The binder covered a patch of loops, helices and a short strand on a DUF1805 domain-containing protein from Bacillota, where hydrophobic side chains lay among polar and charged ones. It was an antibody Fv, numbered sequentially along each chain. All structures and effects on binding were computed, reflecting how favorable each modelled interface looked, and none was measured.

Target sequence: MVINVQNIELKKGSVLGIEIDYPKTKFLSITVSNIGYVMCGILDVKILDALHLERRIIAAKIPGASNLMDLLSLQITEVTETAAKIGIKVGMTGEEAINGMLDAKIPK

Starting design: VH: QVQLVQSGAEVKKPGASVKVSCKASGYTFTGYSINWVRQAPGQGLEWMGWIIPNAGVTNYAQKVQGRVTMTADTSTSTAYMDLRSLRSDDTAVYYCARQKFIQIGNRYISEWVWGQGTTVTVSS VL: DIVMTQTPLSLSVTPGQPASISCKSSQSLANLFGYNDLYWYLQKPGQPPQLLIYEASNRDSGVPDRFSGSGSGTDFTLKISRVEAEDVGIYYCMQDFTDSVTFGQGTKVEIK

Structure prediction before any mutation:
């Protein structure tokens, strides 16, 4: 099992990448501290909105990622309701969504 | 230079199918959606749907749901729109367009680069 | 799907006179920050559409300042302060607020 945690420097700021090798599963995420995250295809966006909407979770799902760079370059297929409200859309790359999170002044 | 080159004009009979191709170059094909938009003679623009090429995820306009299939071949950077059970009112110019989100601060602007269009004529 | 309604559908304008086109959406196009996902396109004869205005009011690069957009929420307006011969074509509003795209019906602008 490999756990890889790395700081990713983007034009708009630094973010935290996490890669975990589970049996037959690779967990991948990139987190913008105290704002939100993009995650590989195991993220259940519908559950976040259905059961935890009051938390105002900003999250997006990117299926087909094999590494952290894929989370930056591949397209989002699902977003939480709160992510949508701040302008994060299906079809954006992970990098585009992350840059928006870095620039966002999120109302509580 | 972003470029979308579409297949040539088609003449079809009612009941047939048409498959329009859209070859992309000048950008990373798997990073951006391809939209399909058609325009019947003398009519307005009608959005048909989009595809997310790497994931194969599609979203179709309700009016063409069930008759359209959009696909992408990431190895050739080519998108396809297959329209079945053609009718005379499917006569139109069919455009593909790459959609990229340009970030300005906390805002996103949808930038479209259009293909040249493919004329599909459905006549008996 | 969000319905986009343009008025008028046709406009015949004396050169040098103003023109105004209305676009109404069936629901608000504003995100939480108040930015509207509303675009204006011009389609000249025989060409694909070209972008004029993004975010309801911002001109795209190279678009003359006689074009201006305004409005928010559900009501939007495109104005041409002085119509020129090169402005002939069909004008569309477009929404990209949801994951489905919709266009208005189009407004054909002609010179008298």
């Amino acid at each position: 099992m490999v756990i890889n945690v790395q700081n990713i420097e983007l034009k708009k700021g630094s973010v935290l990448g996490i890669e975990i090798d589970y049996p037959k599963t690779k967990f991948l995420s990139i987190t913008v501290s105290n704002i939100g995250y993009v995650m590989c295809g195991i993220l259940d966006v519908k559950i976040l909105d259905a059961l935890h909407l009051e938390r105002r979770i900003i999250a997006a799902k990117i299926p087909g990622a094999s590494n952290l760079m894929d989370l930056l370059s591949l397209q989002i297929t699902e977003v939480t309701e709160t992510a949508a409200k701040i302008g994060i859309k299906v079809g954006m790359t992970g990098e585009e969504a992350i840059n928006g999170m870095l620039d966002a002044k999120i109302p509580k | 230079q972003v470029q979308l080159v579409q297949s040539g004009a088609e003449v079809k009979k009612p009941g047939a199918s048409v498959k329009v191709s859209c070859k992309a170059s000048g950008y990373t094909f798997t990073g951006y959606s391809i939209n399909w938009v058609r325009q019947a003679p003398g009519q307005g623009l009608e959005w048909m749907g989009w595809i997310i090429p790497n994931a194969g995820v599609t979203n179709y306009a309700q009016k063409v749901q069930g008759r359209v299939t959009m696909t992408a071949d990431t190895s050739t950077s080519t998108a396809y729109m297959d329209l079945r059970s053609l009718r005379s009112d499917d006569t139109a110019v069919y455009y593909c367009a790459r959609q990229k989100f340009i970030q300005i601060g906390n805002r996103y602007i949808s930038e479209w680069v259009w293909g040249q269009g493919t004329t599909v004529t459905v006549s008996s | 799907d969000i319905v986009m309604t343009q008025t008028p559908l046709s406009l015949s304008v004396t050169p040098g006179q103003p023109a105004s086109i209305s676009c109404k959406s069936s629901q608000s196009l504003a995100n939480l920050f108040g930015y509207n996902d509303l675009y204006w396109y011009l389609q000249k004869p025989g060409q694909p559409p070209q972008l004029l205005i993004y975010e309801a009011s911002n001109r795209d690069s190279g678009v003359p300042d006689r074009f201006s957009g305004s409005g928010s929420g559900t009501d939007f307006t495109l104005k041409i302060s002085r119509v020129e011969a090169e402005d002939v074509g069909i004008y569309y509003c477009m929404q990209d607020f949801t994951d489905s795209v919709t266009f208005g019906q189009g407004t054909k602008v002609e010179i008298k």

Initially, the heavy-chain loops covered the target from L74 to T77 and from G87 to D103, while the light-chain loops met target K85, I86, K89, K105 and P107.

In round 1, the heavy-chain S33E+N54A+A55Y+G105V variant was predicted to bind far less strongly than the starting design. Heavy-chain S33 had hydrogen-bonded to target Q75 and N54 had rested against L74, while the other two positions made little contact. The variant had no reliable pose, so the cause could not be traced.

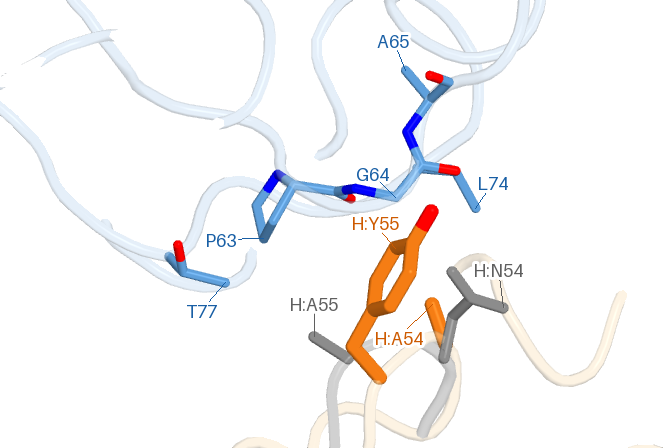
Heavy-chain A55Y and N54A laid onto the earlier pose near target P63, L74 and T77, with old side chains gray, new ones orange and target residues blue. Only one of the repeated predictions is pictured each time, with dashes for its possible hydrogen bonds; some don't hold up in repeat predictions, and the text doesn't count them.

In round 2, heavy-chain I52V+G105D gave a lower predicted affinity than the starting design. The shorter valine still packed against target Q75 and T77. The aspartate lay near target D103, so charge repulsion may have contributed, although the contact was marginal.

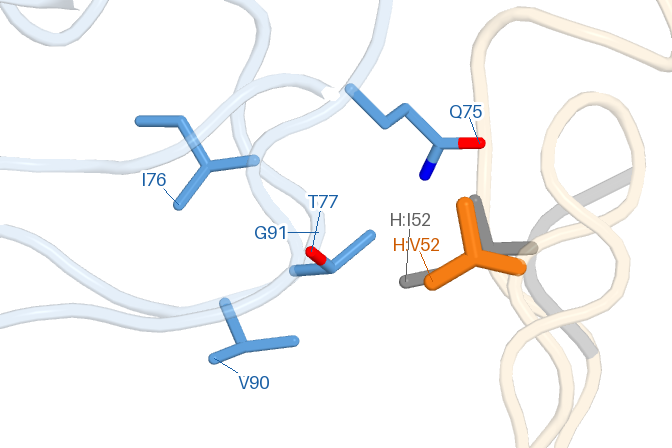
Heavy-chain I52V beside target Q75, T77 and V90.

In round 3, light-chain N31K+F97W left the modelled hold on the target about as it was. Both positions had been peripheral. The lysine now hydrogen-bonded to the backbone of target A84 and packed against K85 and G87, and the tryptophan lay against A84 and K85. These added contacts brought no clear benefit, and the starting design was retained.

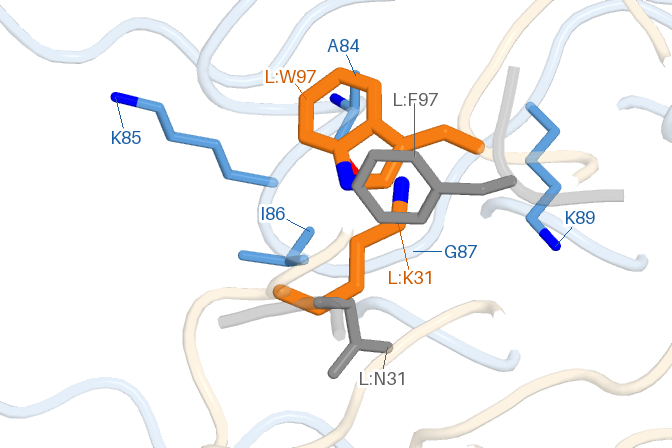
Light-chain N31K and F97W beside target A84, K85 and G87.

In round 4, heavy-chain V57H+F101N was strongly detrimental to predicted binding. The valine had packed against target T77, and the phenylalanine had covered K89, G91 and M92. Polar replacements may have suited these packing sites poorly, but no dependable pose was available to confirm this.

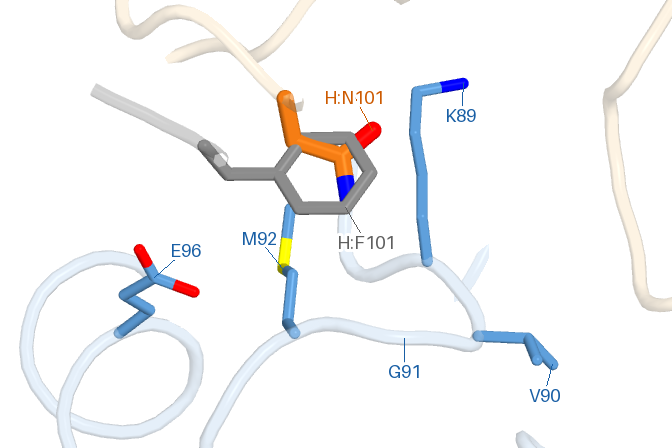
Heavy-chain F101N near target K89, G91 and M92.

In round 5, the heavy-chain G31R+S33A variant appeared in the model to bind more strongly than the starting design. Position 31, previously only grazing the target, formed a backbone hydrogen bond to Q75, while position 33 lost its bond to that residue. Heavy-chain Q103 also lost its bonds to target N99 and D103, so the contacts did not readily explain the gain. Both mutations were carried forward.

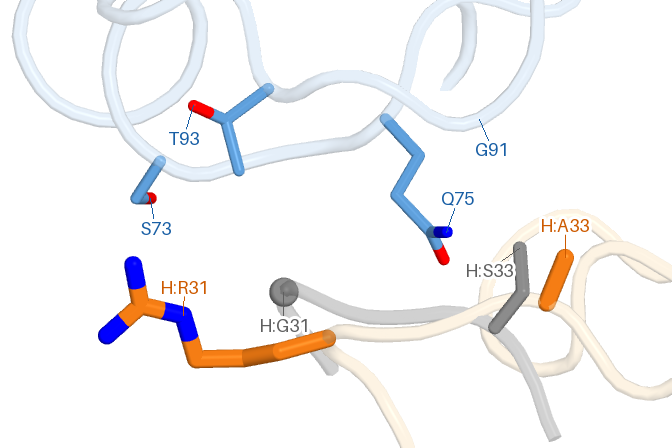
Heavy-chain G31R and S33A beside target S73, Q75 and T93.

In round 6, adding heavy-chain P53T+Q103E improved the computed affinity over the best design so far. Unlike proline, threonine offers a backbone NH and a hydroxyl, and it bonded to target Q75 through both backbone and side chain. The glutamate formed a salt bridge with target K12, despite the nearby negative charge of D103. Heavy-chain Y108 also gained a hydrogen bond to target N99. Either mutation could have helped, and both were kept.

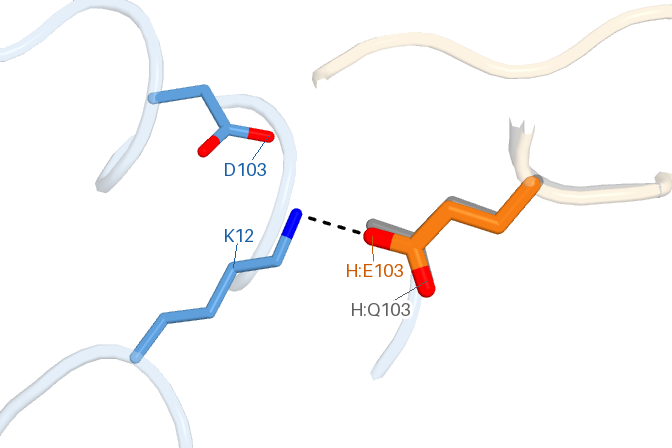
Heavy-chain Q103E beside target K12 and D103.

In round 7, heavy-chain Y32R+A33S+A55S with light-chain F33Y tightened the predicted hold again. Heavy-chain R32 formed a salt bridge with target E96, where the tyrosine had only brushed Q75. The restored heavy-chain S33, together with T30 and N54, hydrogen-bonded to Q75, although T53 lost its backbone bond and S55 remained peripheral. Light-chain Y33 kept its packing on target I86 and gained a bond to the K105 backbone, plausibly through its hydroxyl. The four mutations shared the credit and were carried forward.

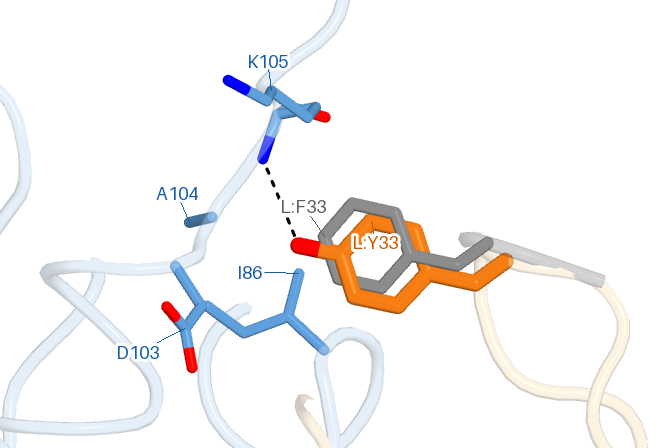
Light-chain F33Y beside target I86, A104 and K105.

In round 8, heavy-chain R31S+V57D+E103S with light-chain Y33F was highly detrimental to modelled binding relative to the round 7 design. Heavy-chain position 31 exchanged packing on target S73 and T93 for a bond to the S73 backbone, D57 hardly reached T77, and S103 gave up the K12 salt bridge. Light-chain F33 lacked the bond to target K105. These losses probably accumulated.

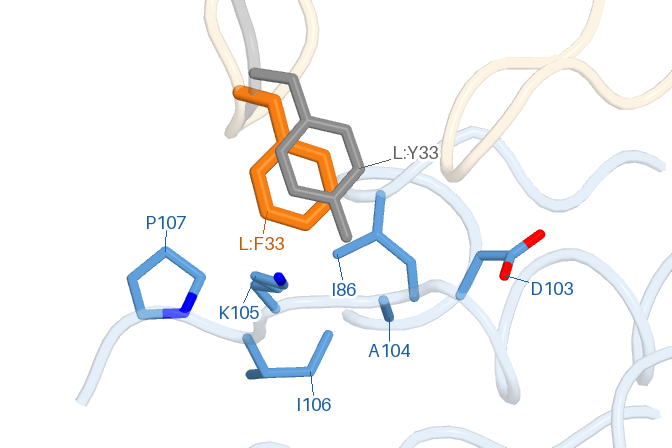
Light-chain Y33F beside target I86, K105 and P107.

In round 9, the variant with heavy-chain Y108L and light-chain Y33H+D96S+F97K was expected to bind far less strongly than the best design so far. The leucine still packed against target M92 and E96 but lost N99, and the histidine stayed on I86 but lost K105. Light-chain S96 preserved the backbone bond to target K89, and K97 made little contact. The missing tyrosine hydrogen bonds were a plausible cause, as was the more positive charge near K89.

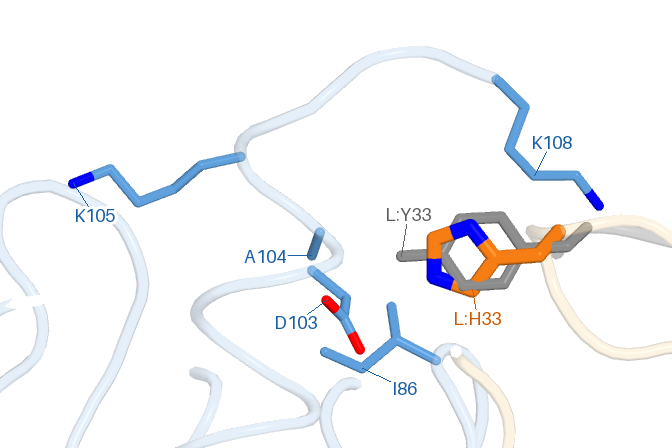
Light-chain Y33H beside target I86, A104 and K105.

In round 10, heavy-chain S55Y+Y108W sharply compromised the predicted affinity. The new tyrosine packed against target P63 and G64, but the tryptophan kept only M92, losing E96 and N99. Heavy-chain T30, S33 and T53 also lost bonds to target Q75, suggesting that the larger rings had shifted the loops.

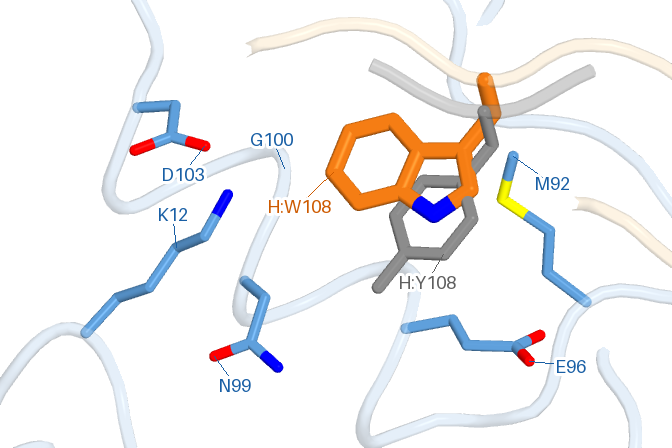
Heavy-chain Y108W beside target M92, E96 and N99.

In round 11, heavy-chain T30P+R31G+R32Y+S55A loosened the computed hold. Removing the arginines cost the packing on target S73 and T93 and the salt bridge with E96, while position 55 remained peripheral. Heavy-chain positions 30, 33, 53 and 54 each lost a bond to target Q75, which probably added to the decline.

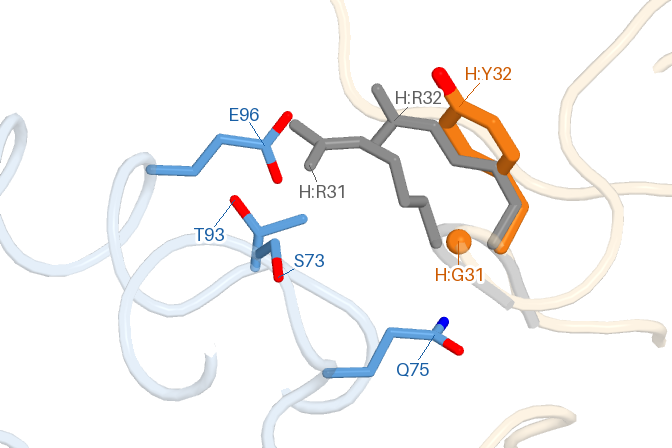
Heavy-chain R31G and R32Y beside target S73, Q75, T93 and E96.

In round 12, heavy-chain I52F+Y108F was very unfavorable for predicted binding. F52 extended its packing beyond target Q75, T77 and V90 to I76 and G91, but heavy-chain T30 and S33 lost their bonds to Q75, perhaps through crowding. F108, lacking the hydroxyl, kept only target M92. A new salt bridge between light-chain D96 and target K89 did not compensate.

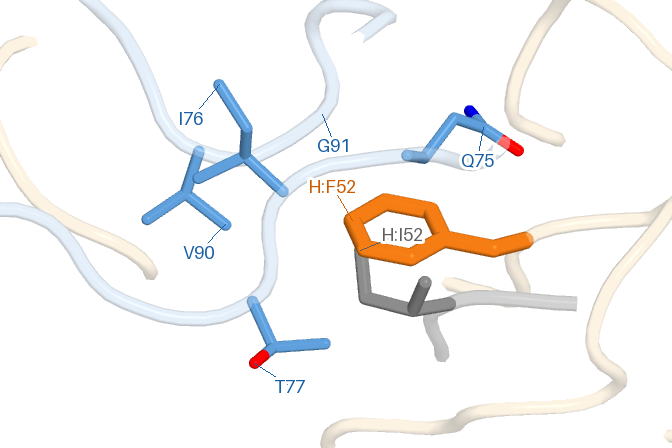
Heavy-chain I52F beside target Q75, I76, T77, V90 and G91.

In round 13, the heavy-chain T53E+S55N variant was predicted to bind much more weakly than the best design so far. The threonine had hydrogen-bonded to target Q75, whereas the longer, charged glutamate found no stable partner. Heavy-chain R31 gained a backbone bond to Q75 as T30 lost one, and it left target S73 and T93. Position 55 stayed marginal, which made T53E the likelier cause.

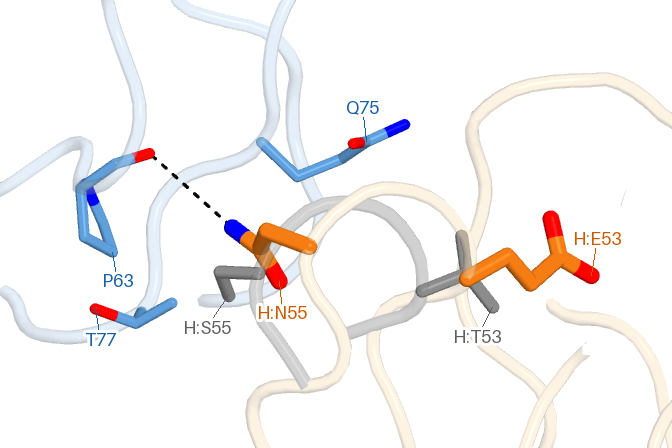
Heavy-chain S55N and T53E near target P63, Q75 and T77.

In round 14, heavy-chain V57I+Y108S reduced the modelled affinity. The isoleucine kept target T77 and added P63, but the serine scarcely reached M92 and lost E96 and N99. The lost tyrosine contacts probably outweighed the extra packing.

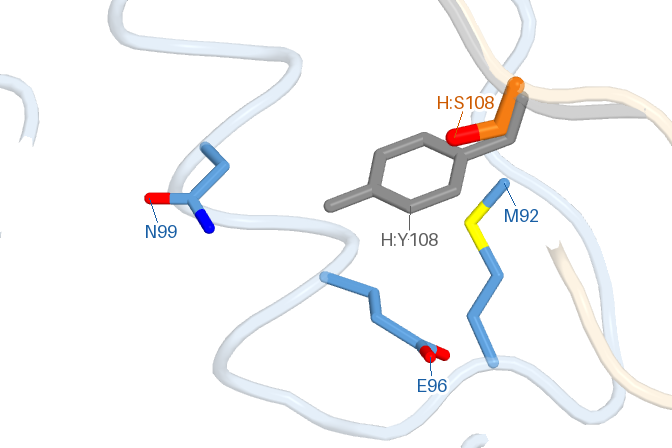
Heavy-chain Y108S near target M92, E96 and N99.

The round 7 design was the best overall, with a confidently modelled interface and far stronger predicted binding than the start. It carried heavy-chain G31R+Y32R+P53T+A55S+Q103E and light-chain F33Y.

Final design: VH: QVQLVQSGAEVKKPGASVKVSCKASGYTFTRRSINWVRQAPGQGLEWMGWIITNSGVTNYAQKVQGRVTMTADTSTSTAYMDLRSLRSDDTAVYYCARQKFIEIGNRYISEWVWGQGTTVTVSS VL: DIVMTQTPLSLSVTPGQPASISCKSSQSLANLYGYNDLYWYLQKPGQPPQLLIYEASNRDSGVPDRFSGSGSGTDFTLKISRVEAEDVGIYYCMQDFTDSVTFGQGTKVEIK

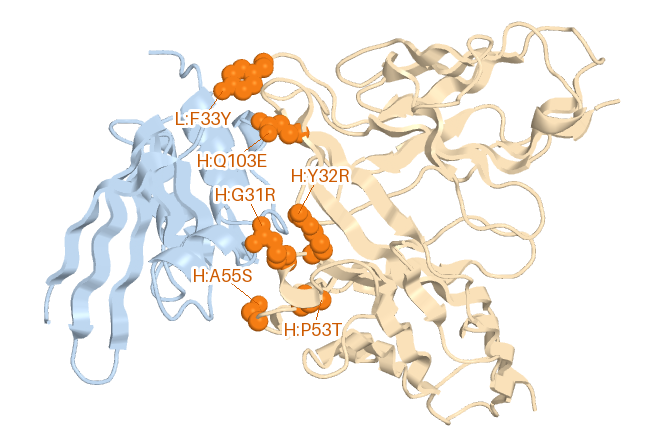
The final complex, with the target pale blue, the binder pale orange and side chains that differ from the start as orange spheres.

Because mutations were always combined, preferences at single positions remained inferences. The predictions favored hydrogen bonds around target Q75, from the backbone of heavy-chain T30 and S33 and the small polar side chains of T53 and N54. They favored complementary charges, with heavy-chain R32 opposite target E96, heavy-chain E103 opposite K12 and light-chain D37 opposite K89. In the best design, heavy-chain R31 lay along target S73 and T93, hydrophobic heavy-chain W50, I52, V57 and F101 covered T77 and K89 to M92, and light-chain L32 held K85 and I86. Tyrosine was preferred at heavy-chain 108, against target M92, E96 and N99, and at light-chain 33, against I86 and K105, apparently because it could both pack and hydrogen-bond.

The predictions disfavored variants that replaced either tyrosine, resized heavy-chain I52, put polar residues at heavy-chain 57 or 101, or added bulk at heavy-chain 55 or 105. Extra packing was not favored where it came at the expense of hydrogen bonds to target Q75.